The target is a GFA family protein from Paradevosia shaoguanensis.

Target sequence: MPEGKTRIARCACGALEVRVEGEPFEVHMCSCRDCQRSSGSAFTYTAFFAPEMRITVSGEYRTWRRLAETGRYDDSCFCPNCGATVFGWVEGYPGVTKVAVGCFNEPDFPAPTKLCWSSRKAAWLVMPDGIEELATQ

Starting antibody Fv, with each chain numbered sequentially: VH: EVQLLESGGGLVQPGGSLRLSCAASGFDIEYSWLTWVRQAPGKGLEWVSSILVVLNRPYYADSVKGRFTISRDNSKNTLYLQMNSLRAEDTAVYYCAKVEQFEYSNLALALWGRGTLVTVSS VL: DIQMTQSPSSLSASVGDRVTITCRASQSIYKNLNWYQQKPGKAPKLLIYAASKLQSGVPSRFSGSGSGTDFTLTISSLQPEDFATYYCQQGFEVTITFGQGTKLEIK

In silico complex, binder last:
Amino acid sequence: MPEGKTRIARCACGALEVRVEGEPFEVHMCSCRDCQRSSGSAFTYTAFFAPEMRITVSGEYRTWRRLAETGRYDDSCFCPNCGATVFGWVEGYPGVTKVAVGCFNEPDFPAPTKLCWSSRKAAWLVMPDGIEELATQ
Amino acid sequence: EVQLLESGGGLVQPGGSLRLSCAASGFDIEYSWLTWVRQAPGKGLEWVSSILVVLNRPYYADSVKGRFTISRDNSKNTLYLQMNSLRAEDTAVYYCAKVEQFEYSNLALALWGRGTLVTVSS
Amino acid sequence: DIQMTQSPSSLSASVGDRVTITCRASQSIYKNLNWYQQKPGKAPKLLIYAASKLQSGVPSRFSGSGSGTDFTLTISSLQPEDFATYYCQQGFEVTITFGQGTKLEIK
Repeated sequence: MPEGKTRIARCACGALEVRVEGEPFEVHMCSCRDCQRSSGSAFTYTAFFAPEMRITVSGEYRTWRRLAETGRYDDSCFCPNCGATVFGWVEGYPGVTKVAVGCFNEPDFPAPTKLCWSSRKAAWLVMPDGIEELATQ
Repeated sequence: EVQLLESGGGLVQPGGSLRLSCAASGFDIEYSWLTWVRQAPGKGLEWVSSILVVLNRPYYADSVKGRFTISRDNSKNTLYLQMNSLRAEDTAVYYCAKVEQFEYSNLALALWGRGTLVTVSS
Repeated sequence: DIQMTQSPSSLSASVGDRVTITCRASQSIYKNLNWYQQKPGKAPKLLIYAASKLQSGVPSRFSGSGSGTDFTLTISSLQPEDFATYYCQQGFEVTITFGQGTKLEIK
């Protein structure tokens, strides 16, 4: 049930756009090794949108598929011009779209409710109150 | 071998109830989007209901909303469709199908069962 | 809901003919259009996904094209096993919908 708000996530150069109608059902951070390496950051900040949210993709993208610890695929879709990863899918959650929150470029985007793999969190990272920390996932 | 097998169809009177089952083998339904599609005799395909199992998120066609309930039992790897307040227009072959998400978030029905016939007749 | 309109509703053709079936969506579904073949007494079979991508095991004489609202399924040289009913389906919204079907019969 999409509720009104439309957001656009863009790669760094603007050629790849993902338009989303509705609110994410989950927003989380992850500090697992793969998330740190793939993002080039101490953590990822990812929003997940249910299948009833209207997702439209404009522009070219390439997909990098990796196998998650579960053996199921995890797809990251990135702009071939600038290299930014904007969105993707996870085999275990068909119909769900994950979006890199930084690509919305909205400082008031909903905050994460949890940090996955806090056991690999950078020592300097202090978590705000109210964020659930999971040692793994 | 990956397959879906429907069962539970039969003859039922208007106003009656029936529960269909769809047994999955070769894959885990917990991480699947599963769907019921029906086809009245001599007619086209009509989507009935879907469920994104891992999130327990059901979806229904307007024609069945409030009367049908989609559900599953992960321990039996089985999808169900509880059909209540049945009407003559519910007469159809009911197929179970697995949704695959393809590029551009396209939802397609890549795996189908053989179907089970439901006849609603006075 | 997004309505899908197929044309023609039925079609007679001979083996070897080139056959074209069209599908129109009531609003843009971008490339989120799938085609199915159904033979009598059998479940539908996915032929083409995402408007133009051929499903594994489907003969290359089948092709699809289009985006937005207008889509086409083409069989370049009709074979005896291609006599069936064909359906389009939008995969854009969770409330998926099918076209009414096109019955392809031998002339």

All structures and shifts in binding described here are computational predictions, unconfirmed by measurement.

The first round pairs heavy-chain Gln101Lys and Tyr104Leu in CDR-H3. Gln101 rests against target Trp89 and Gly95 and hydrogen-bonds to the Gly95 backbone, while Tyr104 meets target Tyr61 through packing and a backbone hydrogen bond. For this variant, predicted binding stays about the same. Lys101 finds no stable partner and Leu104 keeps only the packing, so the contacts do not explain the tolerance. Neither change is kept.

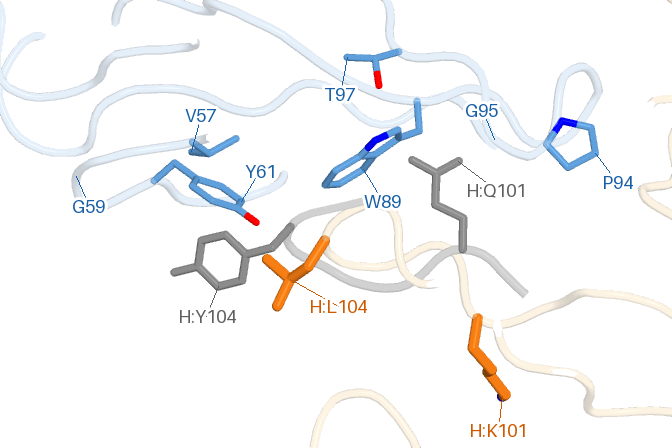
Heavy-chain Gln101Lys and Tyr104Leu, with old side chains in gray, new ones in orange and target residues, including Tyr61, Trp89 and Gly95, in blue. Throughout, dashed lines are the polar contacts of just the one model drawn; only those that persist from model to model count as bonds in the text.

Round 2 combines heavy-chain Tyr59Asp in CDR-H2 with light-chain Glu93Asp in CDR-L3. Tyr59 lies against target Glu52 and hydrogen-bonds to it, while Glu93 grazes target Arg54. The variant is predicted to bind far worse. It cannot be placed reliably on the target, but repulsion between Asp59 and target Glu52 is a plausible cause.

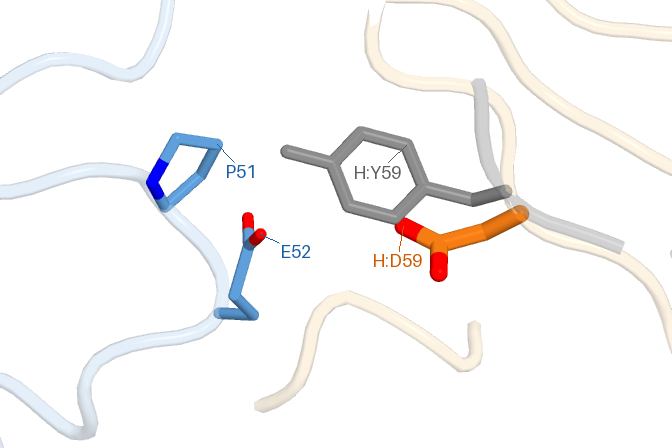
Heavy-chain Tyr59Asp beside target Pro51 and Glu52.

Round 3 makes heavy-chain Arg57Asp and Tyr104Glu. Arg57, in CDR-H2, touches target Ala50 and forms a salt bridge with target Glu52; Tyr104 contacts target Tyr61. Computed affinity goes down. Glu104 only brushes target Trp89, and Asp57 puts a negative charge near target Glu52, probably turning attraction into repulsion.

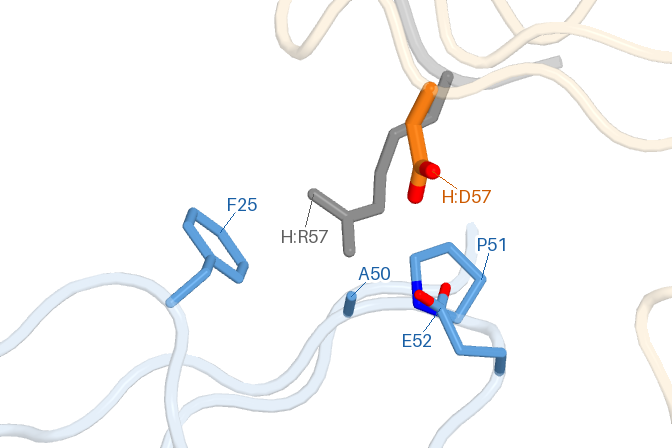
Heavy-chain Arg57Asp with target Phe25, Ala50, Pro51 and Glu52.

Round 4 introduces light-chain Asn32Tyr at a CDR-L1 position without a stable target contact. With this change, interaction with the target is expected to be favoured, and the variant becomes the best design so far. Tyr32 also lacks a stable contact, but heavy-chain Gln101 gains backbone-mediated hydrogen bonds with target Tyr73 and Val90, and packing against target Glu91. The benefit may be indirect, through the positioning of CDR-H3.

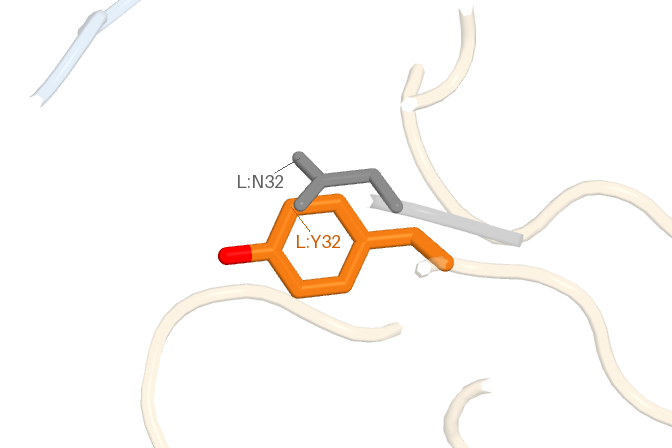
Light-chain Asn32Tyr, with no target residue near enough to be drawn.

Round 5 joins heavy-chain Leu55Ser in CDR-H2 to light-chain Tyr30Arg in CDR-L1. Leu55 sits against target Phe25, and Tyr30 against target Thr56. Compared with the best design so far, this binder shows a large loss of predicted affinity. No dependable pose emerges, although a small polar serine would plausibly cover the phenylalanine less well than leucine does.

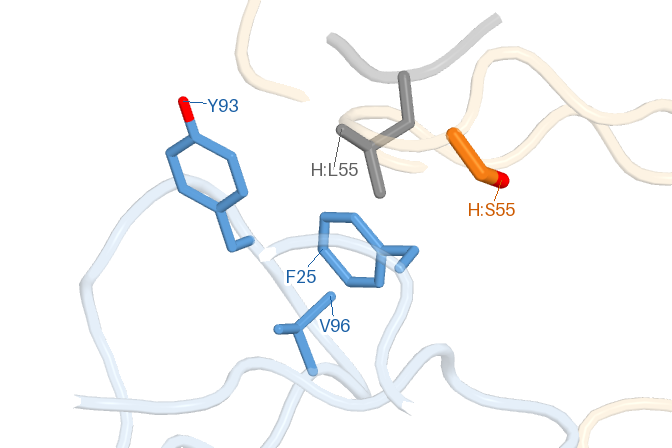
Heavy-chain Leu55Ser, laid onto the earlier design's pose, with target Phe25, Tyr93 and Val96.

Round 6 tests heavy-chain Leu55Tyr and Tyr59Arg, replacing residues that contact target Phe25 and Glu52, respectively. The modelled effect on target engagement is a sharp reduction. Tyr55 meets target Tyr93 and Val96, and Arg59 forms a salt bridge with target Glu52. However, the pose shifts, separating heavy-chain Trp33, Val54 and Arg57 from target Pro94, Tyr93 and Ala50, respectively. The disturbed packing may outweigh the new charge pair.

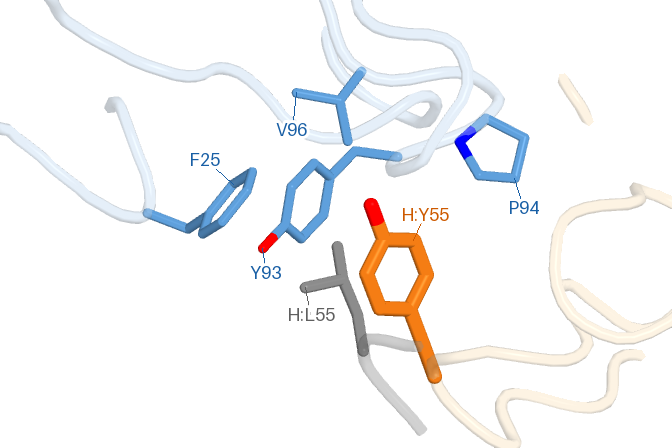
Heavy-chain Leu55Tyr among target Phe25, Tyr93, Pro94 and Val96.

Round 7 makes heavy-chain Tyr31Gly and Tyr59Val. Tyr31, in CDR-H1, lies against target Arg72 and Gly92, while Tyr59 hydrogen-bonds to target Glu52. For this variant, predicted binding deteriorates greatly. Gly31 only skims target Gly92 and Pro94, Val59 has no lasting contact, and heavy-chain Gln101 loses target Tyr73 and Glu91. Both replacements seem too small to reach as the tyrosines do.

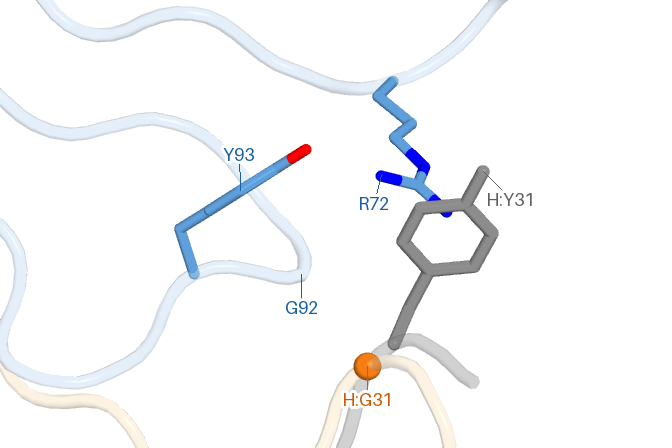
Heavy-chain Tyr31Gly with target Arg72, Gly92 and Tyr93.

Round 8 makes heavy-chain Arg57Tyr alone, replacing the arginine that touches target Ala50 and pairs with target Glu52. The variant is expected to bind much worse. Tyrosine preserves the packing but cannot form the salt bridge, and heavy-chain Gln101 loses its hydrogen bond to target Tyr73. Together with round 3, this suggests that the positive charge matters here.

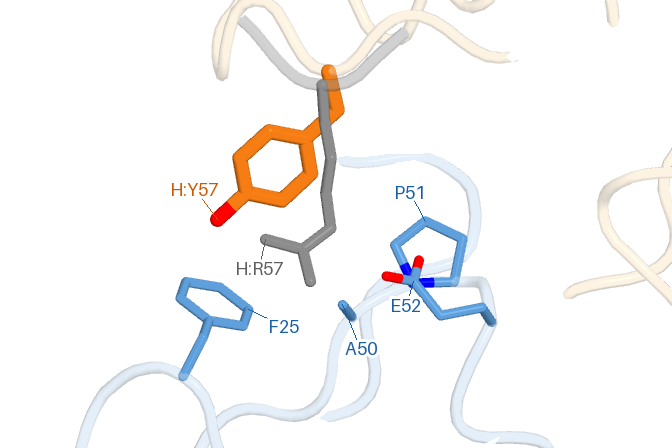
Heavy-chain Arg57Tyr near target Ala50, Pro51 and Glu52.

Round 9 combines heavy-chain Tyr31Asp and Leu52Ala. Tyr31 contacts target Arg72 and Gly92, and Leu52, in CDR-H2, covers target Pro51, Tyr93 and Pro94. Computed affinity drops steeply. The pose is too uncertain to assign contacts, but both changes remove nonpolar surface that probably supports the interface.

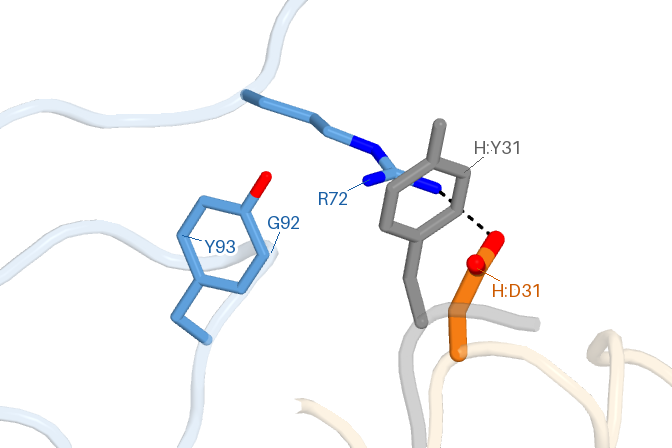
Heavy-chain Tyr31Asp with target Arg72, Gly92 and Tyr93.

Round 10 pairs heavy-chain Tyr104Asn with light-chain Phe92Tyr in CDR-L3. Tyr104 now rests on target Phe87 and Trp89, while Phe92 grazes target Arg54. With these changes, the modelled interaction is favoured, and both are carried forward. Asn104 contacts target Trp89 and Gly95 and hydrogen-bonds to the backbone of target Gly95 and Val96; Tyr92 lightly touches target Ile55 and Thr56. A short amide suits exposed backbone and may explain the gain, although neither change is tested alone.

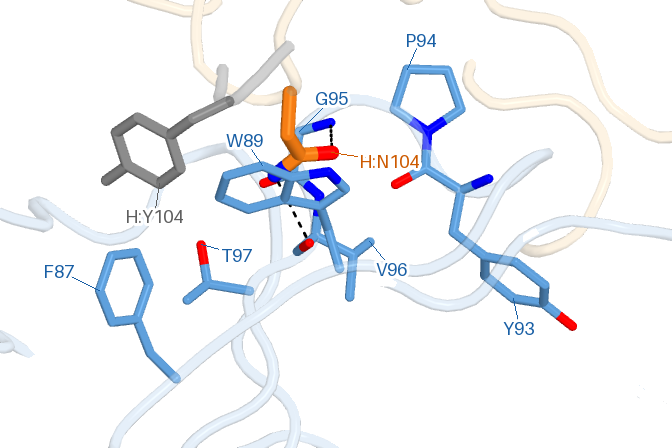
Heavy-chain Tyr104Asn with target Phe87, Trp89, Gly95 and Val96.

Round 11 introduces heavy-chain Leu55Phe and light-chain Val94His. Leu55 contacts target Phe25 and Tyr93, and Val94, in CDR-L3, contacts target Pro51 and Glu52. Relative to the best design so far, the binder shows a large loss of predicted affinity. Both new residues keep those partners, and Phe55 also reaches target Glu26, but the pose shifts and heavy-chain Gln101 exchanges hydrogen-bond partners. The rings may be too bulky for the earlier fit.

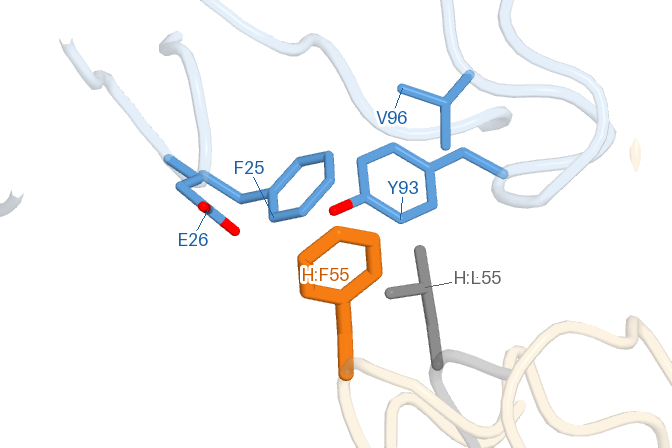
Heavy-chain Leu55Phe beside target Phe25, Glu26 and Tyr93.

Round 12 makes heavy-chain Trp33Phe in CDR-H1 and Ser105Pro in CDR-H3. Trp33 lies against target Pro51 and Pro94, whereas Ser105 has no stable contact at this stage. The computed effect on target engagement is an improvement, and both changes are kept. In a shifted pose, Phe33 adds target Gly95, Pro105 nestles against target Ile55, Val57 and Trp89, and heavy-chain Glu103 gains target Tyr61 and Thr63. Proline probably suits this hydrophobic patch, while the smaller ring at position 33 may ease the fit.

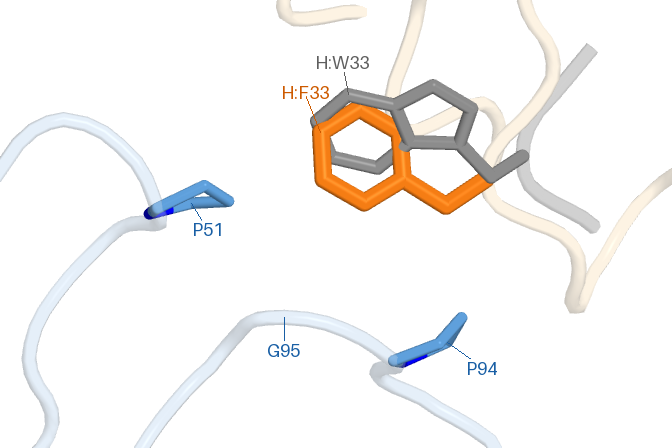
Heavy-chain Trp33Phe with target Pro51, Pro94 and Gly95.

Round 13 tests heavy-chain Glu103Tyr in CDR-H3. The glutamate forms a salt bridge with target Arg65, touches target Thr63 and hydrogen-bonds through its backbone to target Tyr61, while lying near the like-charged target Asp75. For this variant, predicted binding deteriorates. Tyr103 holds no lasting contact, suggesting that the glutamate's attractions outweigh the nearby repulsion.

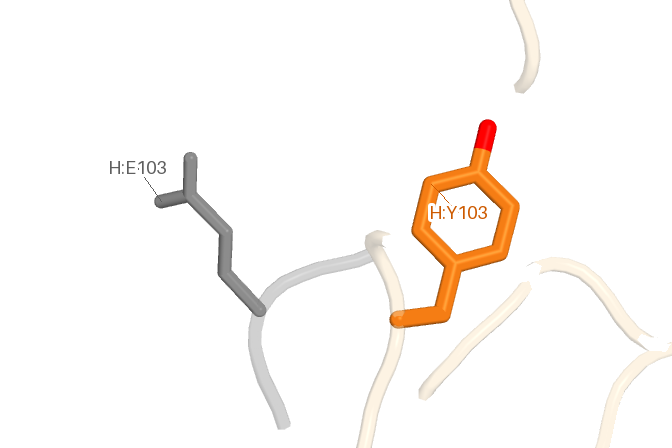
Heavy-chain Glu103Tyr, with the earlier binder laid onto the new pose and no target residue near enough to be drawn.

Round 14 combines light-chain Gln27Phe in CDR-L1 with light-chain Glu93Phe. Gln27 brushes target Arg54, with which Glu93 now makes both packing contact and a salt bridge. The variant is predicted to bind worse. Phe27 has no stable partner and Phe93 retains only the packing, so the missing charge pair is a likely cause.

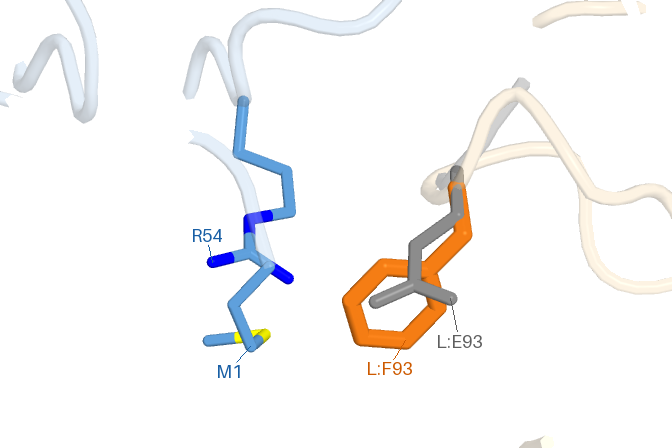
Light-chain Glu93Phe with target Met1 and Arg54.

Round 15 pairs heavy-chain Leu52Ile with light-chain Tyr30Pro. Leu52 rests on target Pro51 and Pro94, and Tyr30 on target Thr56. Computed affinity goes up, and both changes are retained. The new residues touch the same partners, so the contacts do not explain the gain. A closer fit of isoleucine or a stiffer CDR-L1 is possible.

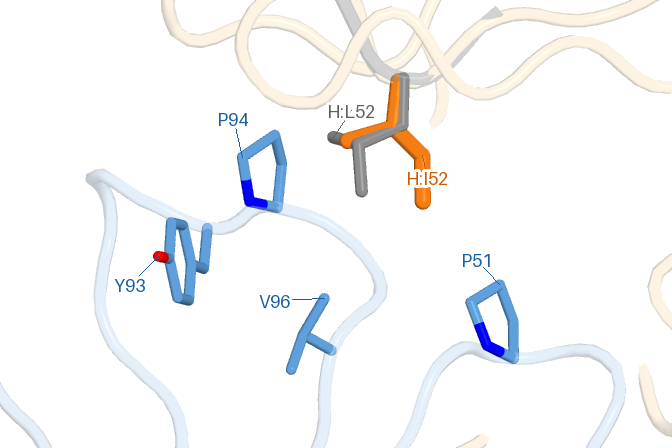
Heavy-chain Leu52Ile among target Pro51, Tyr93, Pro94 and Val96.

Round 16 makes heavy-chain Phe33Trp, restoring the starting residue where phenylalanine contacts target Pro51, Pro94 and Gly95. With this change, the interaction is expected to be disfavoured. Tryptophan keeps those partners, but heavy-chain Leu55, Arg57 and Gln101 lose their packing against target Phe25, Ala50 and Gly95, respectively. This isolates a benefit of Phe33 in the current design, probably because the smaller ring lets neighbouring residues approach the target.

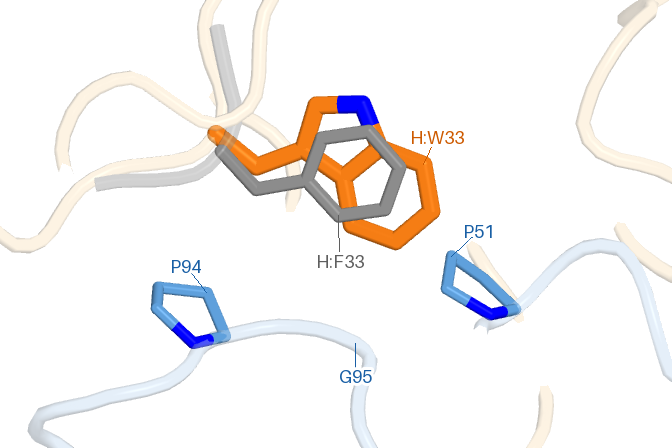
Heavy-chain Phe33Trp with target Pro51, Pro94 and Gly95.

Round 17 introduces heavy-chain Ser32Arg and Leu55Arg. Ser32, in CDR-H1, grazes target Pro94, while Leu55 lies against target Phe25 and Tyr93. Compared with the best design so far, this binder shows a large loss of predicted affinity. Arg32 forms a salt bridge with target Glu91 and Arg55 keeps the aromatic partners, but heavy-chain Arg57 loses target Ala50. A charge in this nonpolar patch, close to another arginine, may cost more than the new bridge provides.

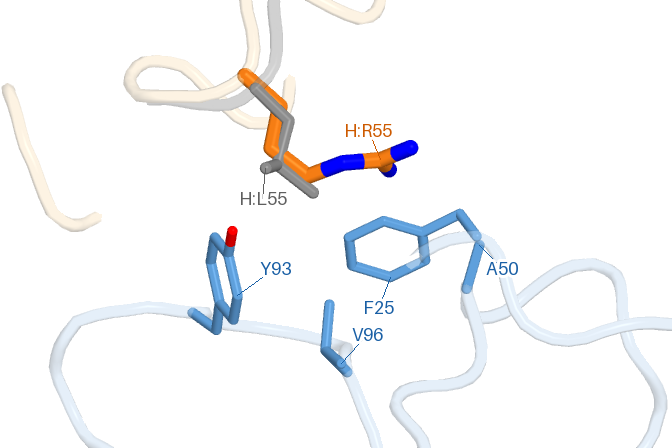
Heavy-chain Leu55Arg with target Phe25, Ala50, Tyr93 and Val96.

The best design overall comes from round 15. It carries heavy-chain Trp33Phe, Leu52Ile, Tyr104Asn and Ser105Pro, with light-chain Tyr30Pro, Asn32Tyr and Phe92Tyr. Its interface is modelled with confidence, and it is predicted to bind far better than the starting design.

Final sequence: VH: EVQLLESGGGLVQPGGSLRLSCAASGFDIEYSFLTWVRQAPGKGLEWVSSIIVVLNRPYYADSVKGRFTISRDNSKNTLYLQMNSLRAEDTAVYYCAKVEQFENPNLALALWGRGTLVTVSS VL: DIQMTQSPSSLSASVGDRVTITCRASQSIPKYLNWYQQKPGKAPKLLIYAASKLQSGVPSRFSGSGSGTDFTLTISSLQPEDFATYYCQQGYEVTITFGQGTKLEIK

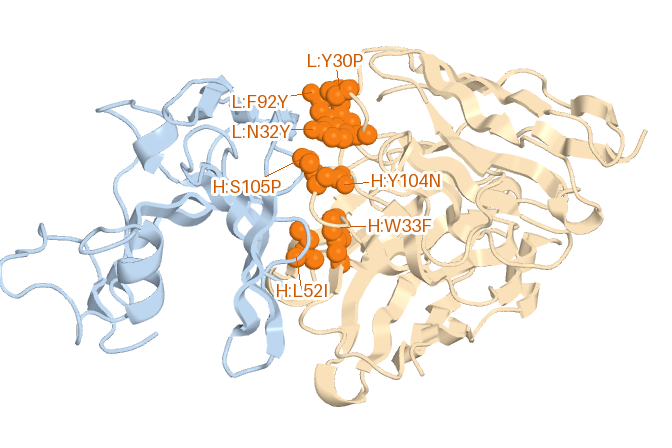
The whole final complex, with the target in pale blue, the binder in pale orange and side chains that differ from the start as orange spheres.

Against this target, the predictions favour closely fitting nonpolar side chains. Heavy-chain Phe33 and Ile52 cover target Pro51 and Pro94, heavy-chain Leu55 meets target Phe25 and Tyr93, and heavy-chain Pro105 sits against target Ile55, Val57 and Trp89. Heavy-chain Val54 and light-chain Val94 extend this packing. The predictions also favour complementary charges: heavy-chain Arg57 for target Glu52, heavy-chain Glu103 for target Arg65, and light-chain Glu93 for target Arg54.

Around these, the preferred design keeps heavy-chain Tyr31 against target Arg72 and Gly92, and heavy-chain Tyr59 hydrogen-bonded to target Glu52. Light-chain Pro30, Tyr32 and Tyr92 gather around target Thr56. Heavy-chain positions 101 and 104 appear less constrained: Gln101 bonds to the target backbone but tolerates an early replacement, and Asn104 is not among the main final contacts.

The predictions argue against removing the established salt bridges or returning to tryptophan at heavy-chain position 33. Every variant replacing heavy-chain Tyr31, Leu55 or Tyr59 is also predicted to bind far worse, although each carries a second change that may share the cause. A new salt bridge does not appear to be enough when the surrounding packing is disturbed.